The starting design is a 75-residue minibinder that lays its first helix across a nitroreductase family deazaflavin-dependent oxidoreductase from Gammaproteobacteria.

Target: MDWRTLNPRVIAEFRQNAGKVSGFEGLPLILLQTKGARSGSRFDVPLIPVLEDARIFLFGTNAGSRKQPIWALNVLAHPRIVVEYEARIFEAIIEPLSYVDADVRLAQRAQDSEQLQQYLVNAAPRKVPVFEVCEIK

Starting design: QEFSEEEEDVLEEVIERLEQDFELYLQANGKISKKTFKKIIREFSKKYAKEKGFDEKTFLEAIRNYFRDFYPNLD

Here is the predicted structure of the unmutated complex.
């Protein structure tokens, strides 16, 4: 998979195929229409969410970077956004969890994910944020 | 070394896109070699600097410094 063209291809396929993308079979995808914290410019961000029952969570692991992901900073500044998930397009509030609740969810998921374990080790001592996608009805 | 407000906004946008692609790639594939990562950063930076009309060398150095400072385990 050539990641130089990955994001534009993922977004196009996502929108054409109700959230399904070649190379991501069996993986959920979500598309956030974020707004830049300073600029207000639109940034369409594909992410692999964490699904728990009917709830949708976003982990700000940023591949283990010591820096918060830019999309996380943007949703903190502008939490009411348009979200695309499967065939649905809806408005949502992207709600941050407390760092205590975030740590609990991260630890639970890390039990079943060596990649997440490594990301948490690499990101330390940064607090990894967790958000819930809360649909506005 | 110093960027205007408009140039900083473009740099942030490009870095965000690179981070999103990198995180998504790693989630799907697990790994990337350091050599391949550095090559892709160079090619991507060159493409966007040309597209936006910025000095390629200055833009590439800003992006490389960002990834070195915040992704030390790739080095």
């Amino acid at each position: 998979m050539d990641w130089r063209t990955l994001n534009p291809r993922v977004i196009a396929e996502f929108r054409q195929n109700a959230g399904k993308v070649s190379g991501f079979e069996g993986l959920p995808l979500i598309l956030l229409q974020t707004k830049g914290a300073r600029s207000g410019s639109r940034f369409d961000v594909p992410l692999i969410p964490v699904l728990e029952d009917a709830r949708i969570f976003l982990f700000g692991t940023n591949a283990g970077s010591r820096k918060q992901p830019i999309w996380a900073l943007n949703v903190l500044a502008h939490p009411r956004i348009v979200v695309e998930y499967e065939a649905r397009i809806f408005e949502a509030i992207i709600e941050p969890l407390s760092y205590v609740d975030a740590d609990v969810r991260l630890a639970q998921r890390a039990q079943d994910s060596e990649q997440l374990q490594q990301y948490l080790v690499n990101a330390a001592p940064r607090k990894v944020p967790v958000f819930e996608v809360c649909e506005i009805k | 070394q110093e960027f205007s407000e408009e140039e900083e906004d473009v740099l942030e946008e490009v870095i965000e896109r690179l981070e999103q692609d990198f995180e998504l790639y790693l989630q799907a594939n697990g790994k990337i070699s350091k050599k391949t990562f550095k090559k892709i950063i160079r090619e991507f930076s060159k493409k966007y600097a040309k597209e936006k009309g910025f000095d390629e060398k200055t833009f590439l150095e800003a992006i490389r410094n960002y990834f070195r400072d915040f992704y030390p385990n790739l080095d």

The early part of that helix pairs Glu5, Glu8 and Asp9 with the target's Arg38. Its middle rests on target Phe43 and Ile70, and its far end reaches target Phe24, Ile48 and Ala63. The binder's second helix covers target Trp3, while the third helix and the tail lie along the target loop from Asn62 to Lys67. All structures and effects on binding described here come from computation, not experiment. Each variant is compared with the reference, the best design up to that point.

The first variant combines Gln20Phe in the first helix with Asn73Arg in the tail, and is predicted to bind far better. Gln20 hydrogen-bonds to target Asn7 and touches Val45, whereas the phenylalanine settles against target Phe24, Pro46 and Leu47, a nonpolar surface suited to a ring. Arg73 gives up a hydrogen bond to target Asn122 and sits near the like-charged Arg66. The pose also shifts, and binder Asp9 gains hydrogen bonds to target Ser39 and Ser41. The ring is an appealing explanation, but neither mutation is tested alone. Both enter the reference.

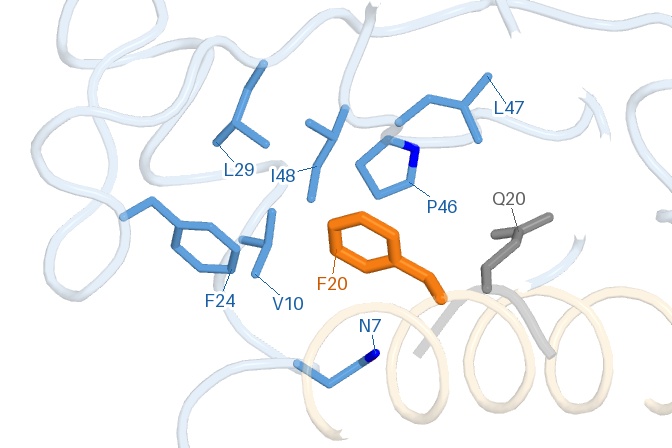
Gln20Phe, with the old side chain in gray, the new one in orange and target residues including Phe24, Pro46 and Leu47 in blue. These views use one predicted model apiece and draw its polar contacts as dashes; only those that persist from model to model count as bonds in the text.

Arg73Gln, at the same tail position, brings a large predicted loss. Removing a positive charge beside target Arg66 might seem helpful, yet the variant cannot be placed on the target with confidence. The contacts do not explain this, and Arg73 stays.

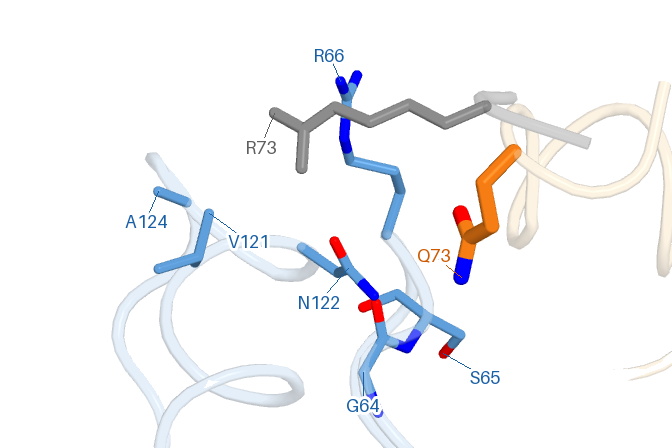
Arg73Gln laid onto the earlier design's pose, near target Ser65, Arg66 and Asn122.

With Asp9Lys, early in the first helix, the design is expected to be a much weaker binder. The aspartate forms a salt bridge with target Arg38, hydrogen-bonds to Ser39 and Ser41, and touches Phe43. Lysine only rests against Ser39, and binder Glu12 loses its contacts too. A positive charge is probably ill suited to a site lined by arginine and hydroxyl groups.

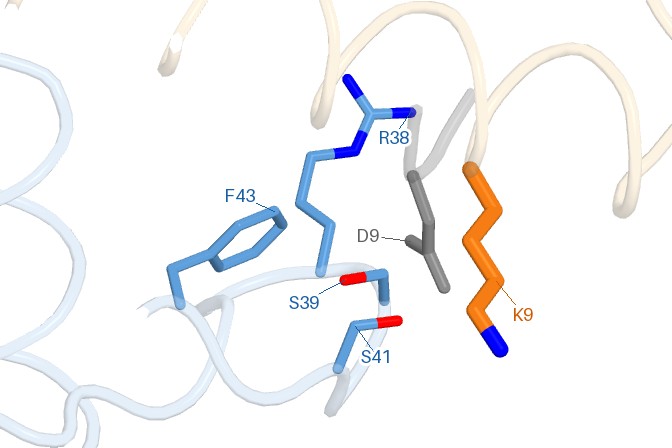
Asp9Lys beside target Arg38, Ser39, Ser41 and Phe43.

Glu13Gln and Glu19Asp, both in the first helix, are together predicted to be strongly deleterious. In the reference, Glu13 lies against target Phe43, and Glu19 hydrogen-bonds to target Asn62 and the backbone of Ile70. The variant has no reliable pose. A shorter acid may fail to reach those partners, though the loss of charge at position 13 could also matter.

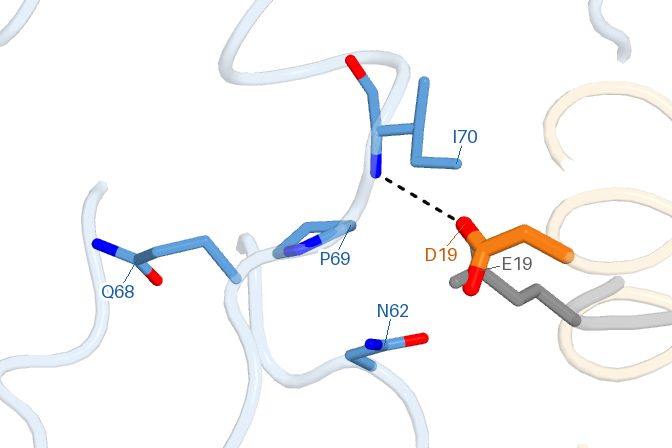
Glu19Asp with target Asn62, Gln68, Pro69 and Ile70.

Tyr71Phe, in the binder's tail, gives a better predicted binder. The tyrosine lies on target Ala63, Gly64 and Ser65, and phenylalanine keeps the contacts with Ala63 and Ser65. The hydroxyl has no hydrogen bond to the target in the reference, so removing it may spare the cost of shielding an unpaired polar group from water. Phe71 is carried forward.

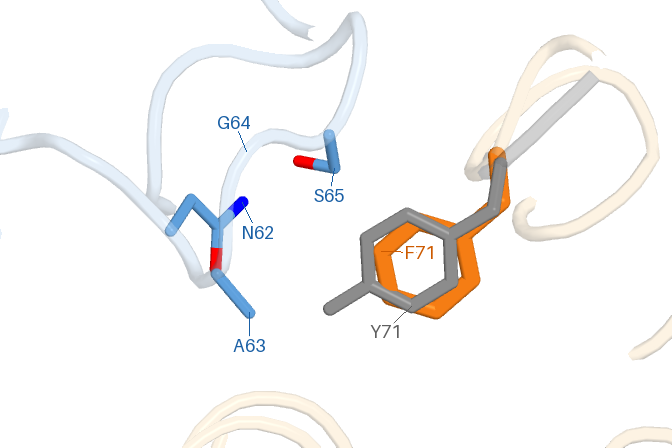
Tyr71Phe against the target loop from Asn62 to Ser65.

The first-helix pair Glu16Tyr and Gln27Arg is predicted to be neutral. Glu16 contacts target Phe43 and Ile70 and hydrogen-bonds to Asn74. Tyrosine instead lies along Phe43, Asp44 and Val45, bonding to the Asp44 backbone. Arg27 rests on target Ile48, which the glutamine only brushes. Gains and losses may cancel, and the reference is unchanged.

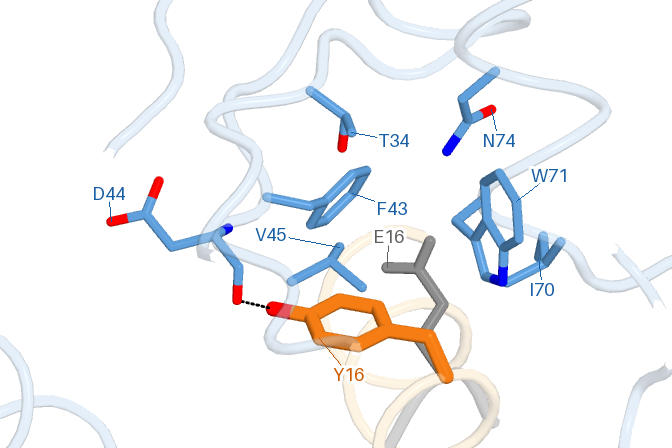
Glu16Tyr among target Phe43, Asp44, Val45, Ile70 and Asn74.

A variant carrying Tyr25Phe in the first helix and Phe71Ala in the tail is predicted to bind far worse. Position 25 stays against target Trp3 with either ring, but Ala71 no longer holds target Ala63 and Ser65. Binder Asp9 and Glu12 also lose hydrogen bonds. The missing tail ring is the likelier cause, although the pairing leaves that unproven.

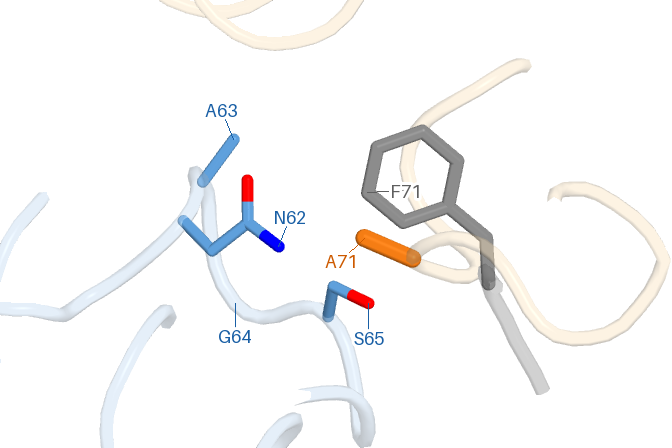
Phe71Ala beside target Ala63, Gly64 and Ser65.

Arg17His in the first helix and Ile40Trp in the second make a poorer predicted binder. Histidine keeps the arginine's contact with target Asn7 and adds Pro8, while tryptophan takes over from isoleucine on target Trp3. Binder Arg73 even gains a hydrogen bond to target Asn122. The contacts offer no clear reason for the decline, and neither mutation is kept.

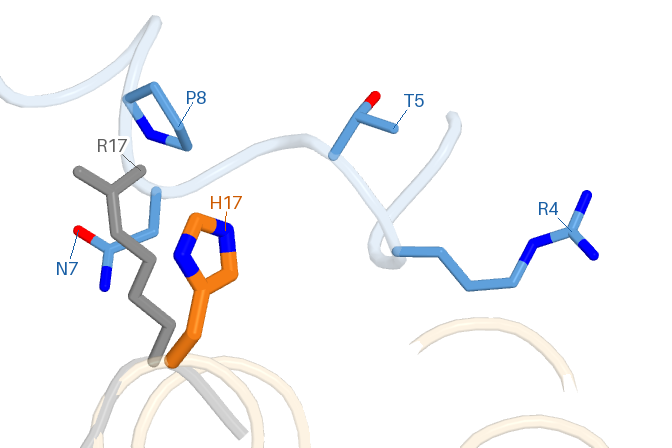
Arg17His near target Arg4, Thr5, Asn7 and Pro8.

Glu16Lys, midway along the first helix, comes with a large predicted loss. The glutamate's contacts with target Phe43, Ile70 and Asn74 give way to an uncertain pose. Lysine may be unable to replace the hydrogen bond to Asn74 while still bringing a charge into largely nonpolar surroundings.

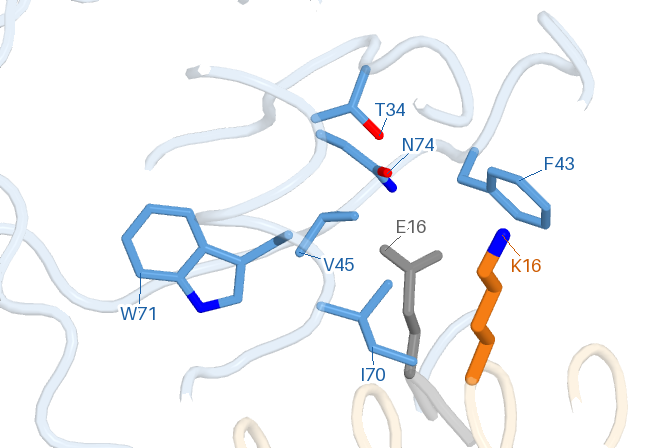
Glu16Lys with target Phe43, Val45, Ile70, Trp71 and Asn74.

Tyr66Gln, in the third helix, is expected to yield a much weaker binder. The tyrosine spans target Lys67 and Ile70, whereas glutamine merely grazes Lys67. Binder Phe70 and Phe71 also come away from target Lys67 and Ser65, respectively, and binder Leu26 from Ala63. This suggests that the ring both covers the target and helps seat the tail.

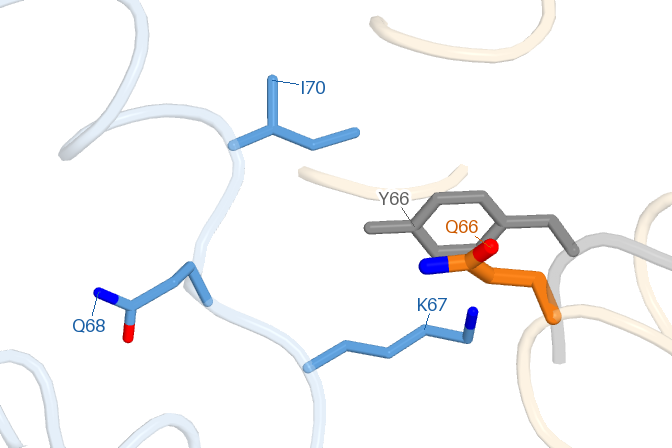
Tyr66Gln beside target Lys67, Gln68 and Ile70.

Glu23Lys, later in the first helix, is predicted to be strongly deleterious. Glutamate fits against target Ala63 and hydrogen-bonds to its backbone. Lysine makes only glancing contact with target Ile48, Ala63 and Tyr119, and binder Leu26 slips off Ala63. The site plausibly needs a well-placed hydrogen-bond acceptor, which lysine cannot supply.

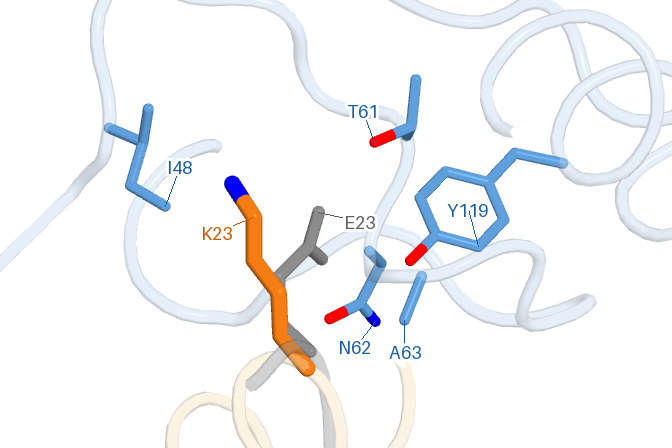
Glu23Lys near target Ile48, Ala63 and Tyr119.

Together, Asp21Ile in the first helix and Ile40Thr in the second are predicted to bind far worse than the reference. Both original residues touch target Trp3. Ile21 keeps that contact, but the smaller, more polar Thr40 has no lasting hold on the target. Uncovering the tryptophan may be costly, though the effect cannot be separated from removing the acid at position 21.

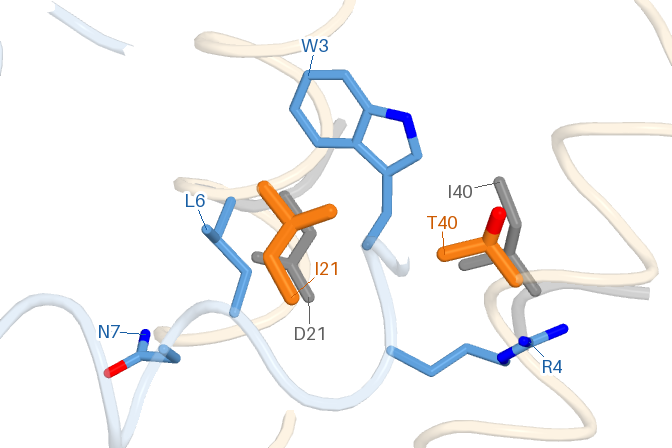
Asp21Ile and Ile40Thr around target Trp3, Arg4, Leu6 and Asn7.

Asp9Asn makes a poorer predicted binder. The amide hydrogen-bonds to target Arg38 and Ser41, but the salt bridge, the Ser39 bond and the Phe43 contact are gone. The penalty is milder than with lysine, consistent with a site that prefers a negative charge to a neutral group, and either to a positive charge.

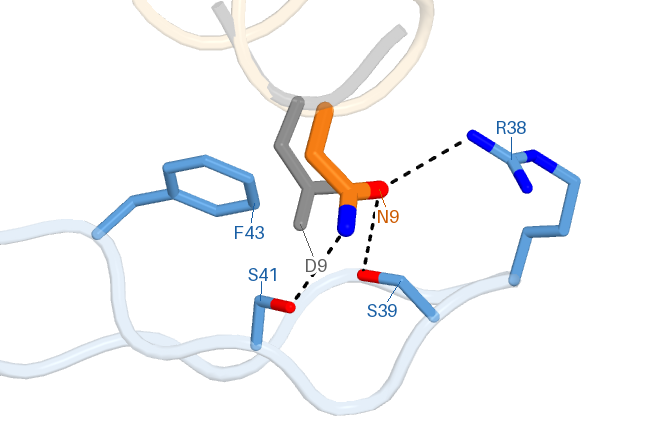
Asp9Asn with target Arg38, Ser39, Ser41 and Phe43.

For Glu19Gly, the result is a large predicted loss. Without a side chain, this position cannot bond to target Asn62 or the Ile70 backbone. Binder Tyr66 picks up a bond to Asn62, but binder Glu12 and Glu16 both leave target Phe43. Glycine also tends to destabilize helices, so the loss may reflect a looser helix as well as missing hydrogen bonds.

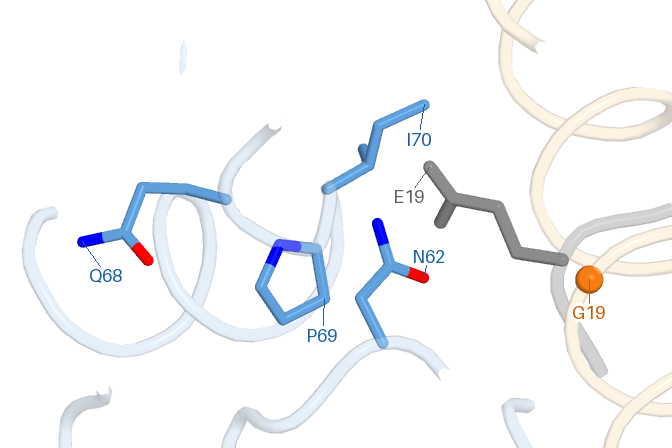
Glu19Gly beside target Asn62, Pro69 and Ile70.

Glu23His with Phe71Leu is expected to be a far weaker binder. In the reference, both residues meet target Ala63, one from the first helix and one from the tail. With both replaced, no dependable pose emerges. Either mutation could be responsible, so the variant says little about leucine alone.

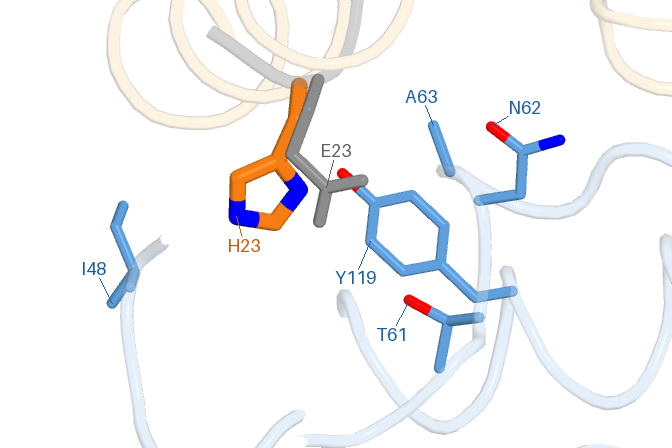
Glu23His near target Thr61, Asn62, Ala63 and Tyr119.

Glu23Asp is predicted to bind much worse. Aspartate keeps both the contact with target Ala63 and the hydrogen bond to its backbone, but binder Leu26 leaves Ala63 and binder Glu12 loses its bond to target Asn74. The shorter side chain may hold its partner only by pulling the helix out of position. Charge alone appears insufficient here.

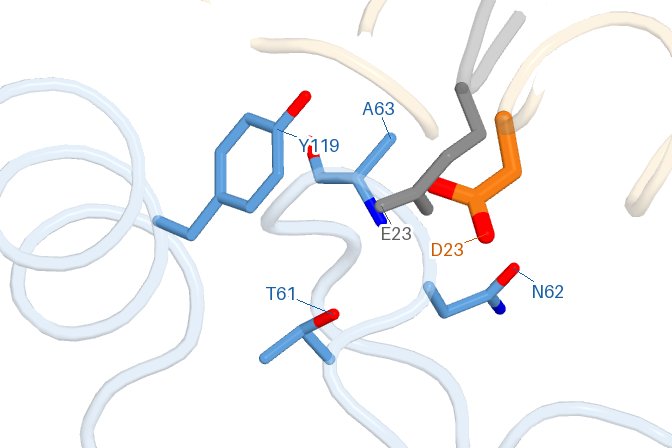
Glu23Asp with target Thr61, Asn62, Ala63 and Tyr119.

Glu16Leu is predicted to be beneficial. Leucine gives up the hydrogen bond to target Asn74 but keeps Phe43 and Ile70 and adds Val45 and Trp71. A compact nonpolar side chain seems to fit this hollow better than either charged residue, or than tyrosine, which misses Ile70 and Trp71. Binder Leu26 also gains target Tyr119. The improvement comes even though binder Asp9 loses its links to target Arg38 and Ser39, so that salt bridge is not indispensable. Leu16 joins the reference.

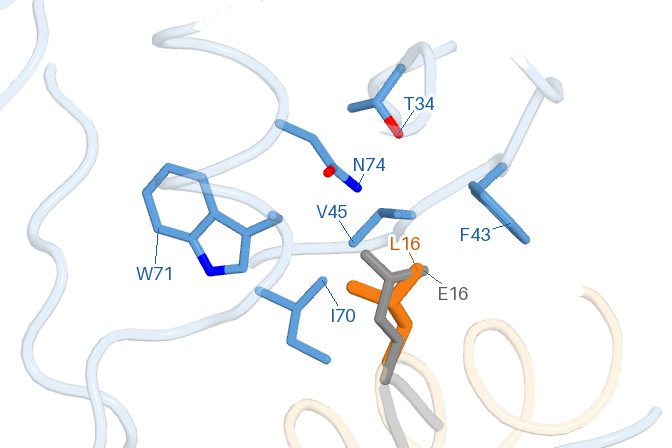
Glu16Leu among target Phe43, Val45, Ile70 and Trp71.

At the far end of the first helix, Leu26Ile and Gln27Ala leave predicted binding about the same. Isoleucine preserves the backbone hydrogen bond to target Gln115 and the contact with Tyr119, but not the one with Ala63. Alanine no longer reaches target Ile48. Binder Glu23 loses Ala63 while Asp9 recovers target Arg38 and Ser39, a trade that may balance out. The reference stands.

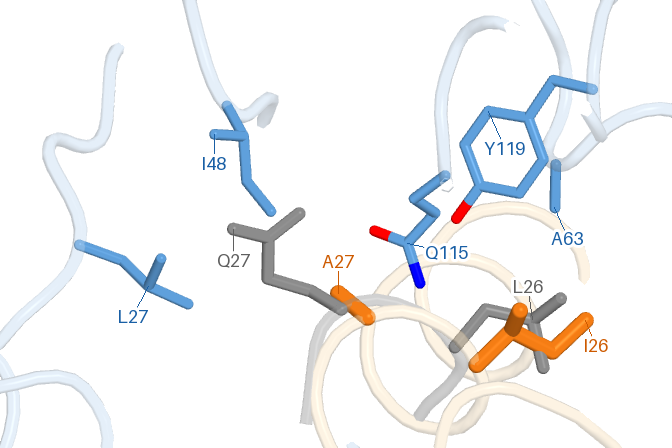
Leu26Ile and Gln27Ala near target Ile48, Ala63, Gln115 and Tyr119.

Glu8Leu and Ala28Lys, near opposite ends of the first helix, are jointly predicted to be neutral. Leu8 rests on target Arg38, where the glutamate has no consistent contact. Ala28 just reaches target Met1, and lysine finds no steady partner. Binder Glu5 and Asp9 form salt bridges with Arg38, while binder Leu24 loses target Ile48. Both mutated positions appear peripheral, and neither change is adopted.

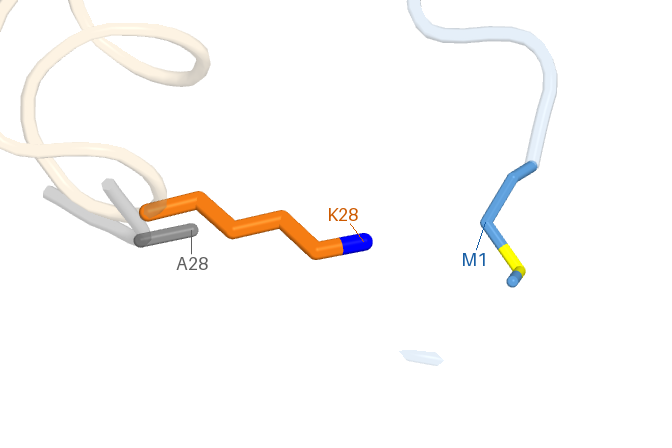
Ala28Lys beside target Met1.

The best design overall carries Glu16Leu, Gln20Phe, Tyr71Phe and Asn73Arg. It has a confidently modelled interface and is predicted to bind far better than the starting design.

Final design: QEFSEEEEDVLEEVILRLEFDFELYLQANGKISKKTFKKIIREFSKKYAKEKGFDEKTFLEAIRNYFRDFFPRLD

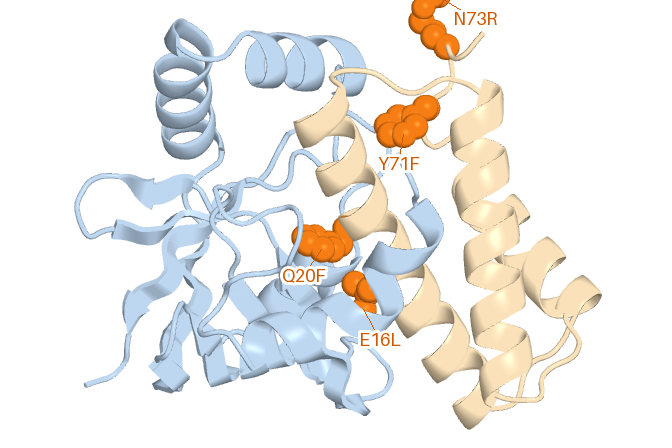
The final complex, with the target in pale blue, the binder in pale orange and the side chains that differ from the start as orange spheres.

For this target, the predictions favor a helix with a nonpolar center and precisely placed acids around it. Leucine at binder position 16 fills the hollow between target Phe43, Val45, Ile70 and Trp71. Phenylalanine at 20 ends up on target Val10, Leu29, Pro46 and Leu47, although its own contribution is never isolated. Among the acids, Asp9 faces the target's Arg38 and Ser41, Glu19 reaches Asn62 and the Ile70 backbone, and Glu23 bonds to the Ala63 backbone, where glutamate's full length appears to matter.

Along the target loop from Asn62 to Ile70, the predictions favor aromatic side chains, with tyrosine at binder position 66 and phenylalanine over tyrosine at 71. They also favor arginine over glutamine at 73, for reasons the contacts do not reveal. Keeping Ile40 against target Trp3 looks prudent, though the evidence comes only from paired mutations.

The changes to avoid are lysine at 9, 16 or 23, neutralizing Asp9, shortening Glu23, removing the side chain at 19, and stripping the ring from 66 or, probably, 71. Binder positions 8, 26, 27 and 28 appear more tolerant, with no predicted gain or loss in the combinations tried.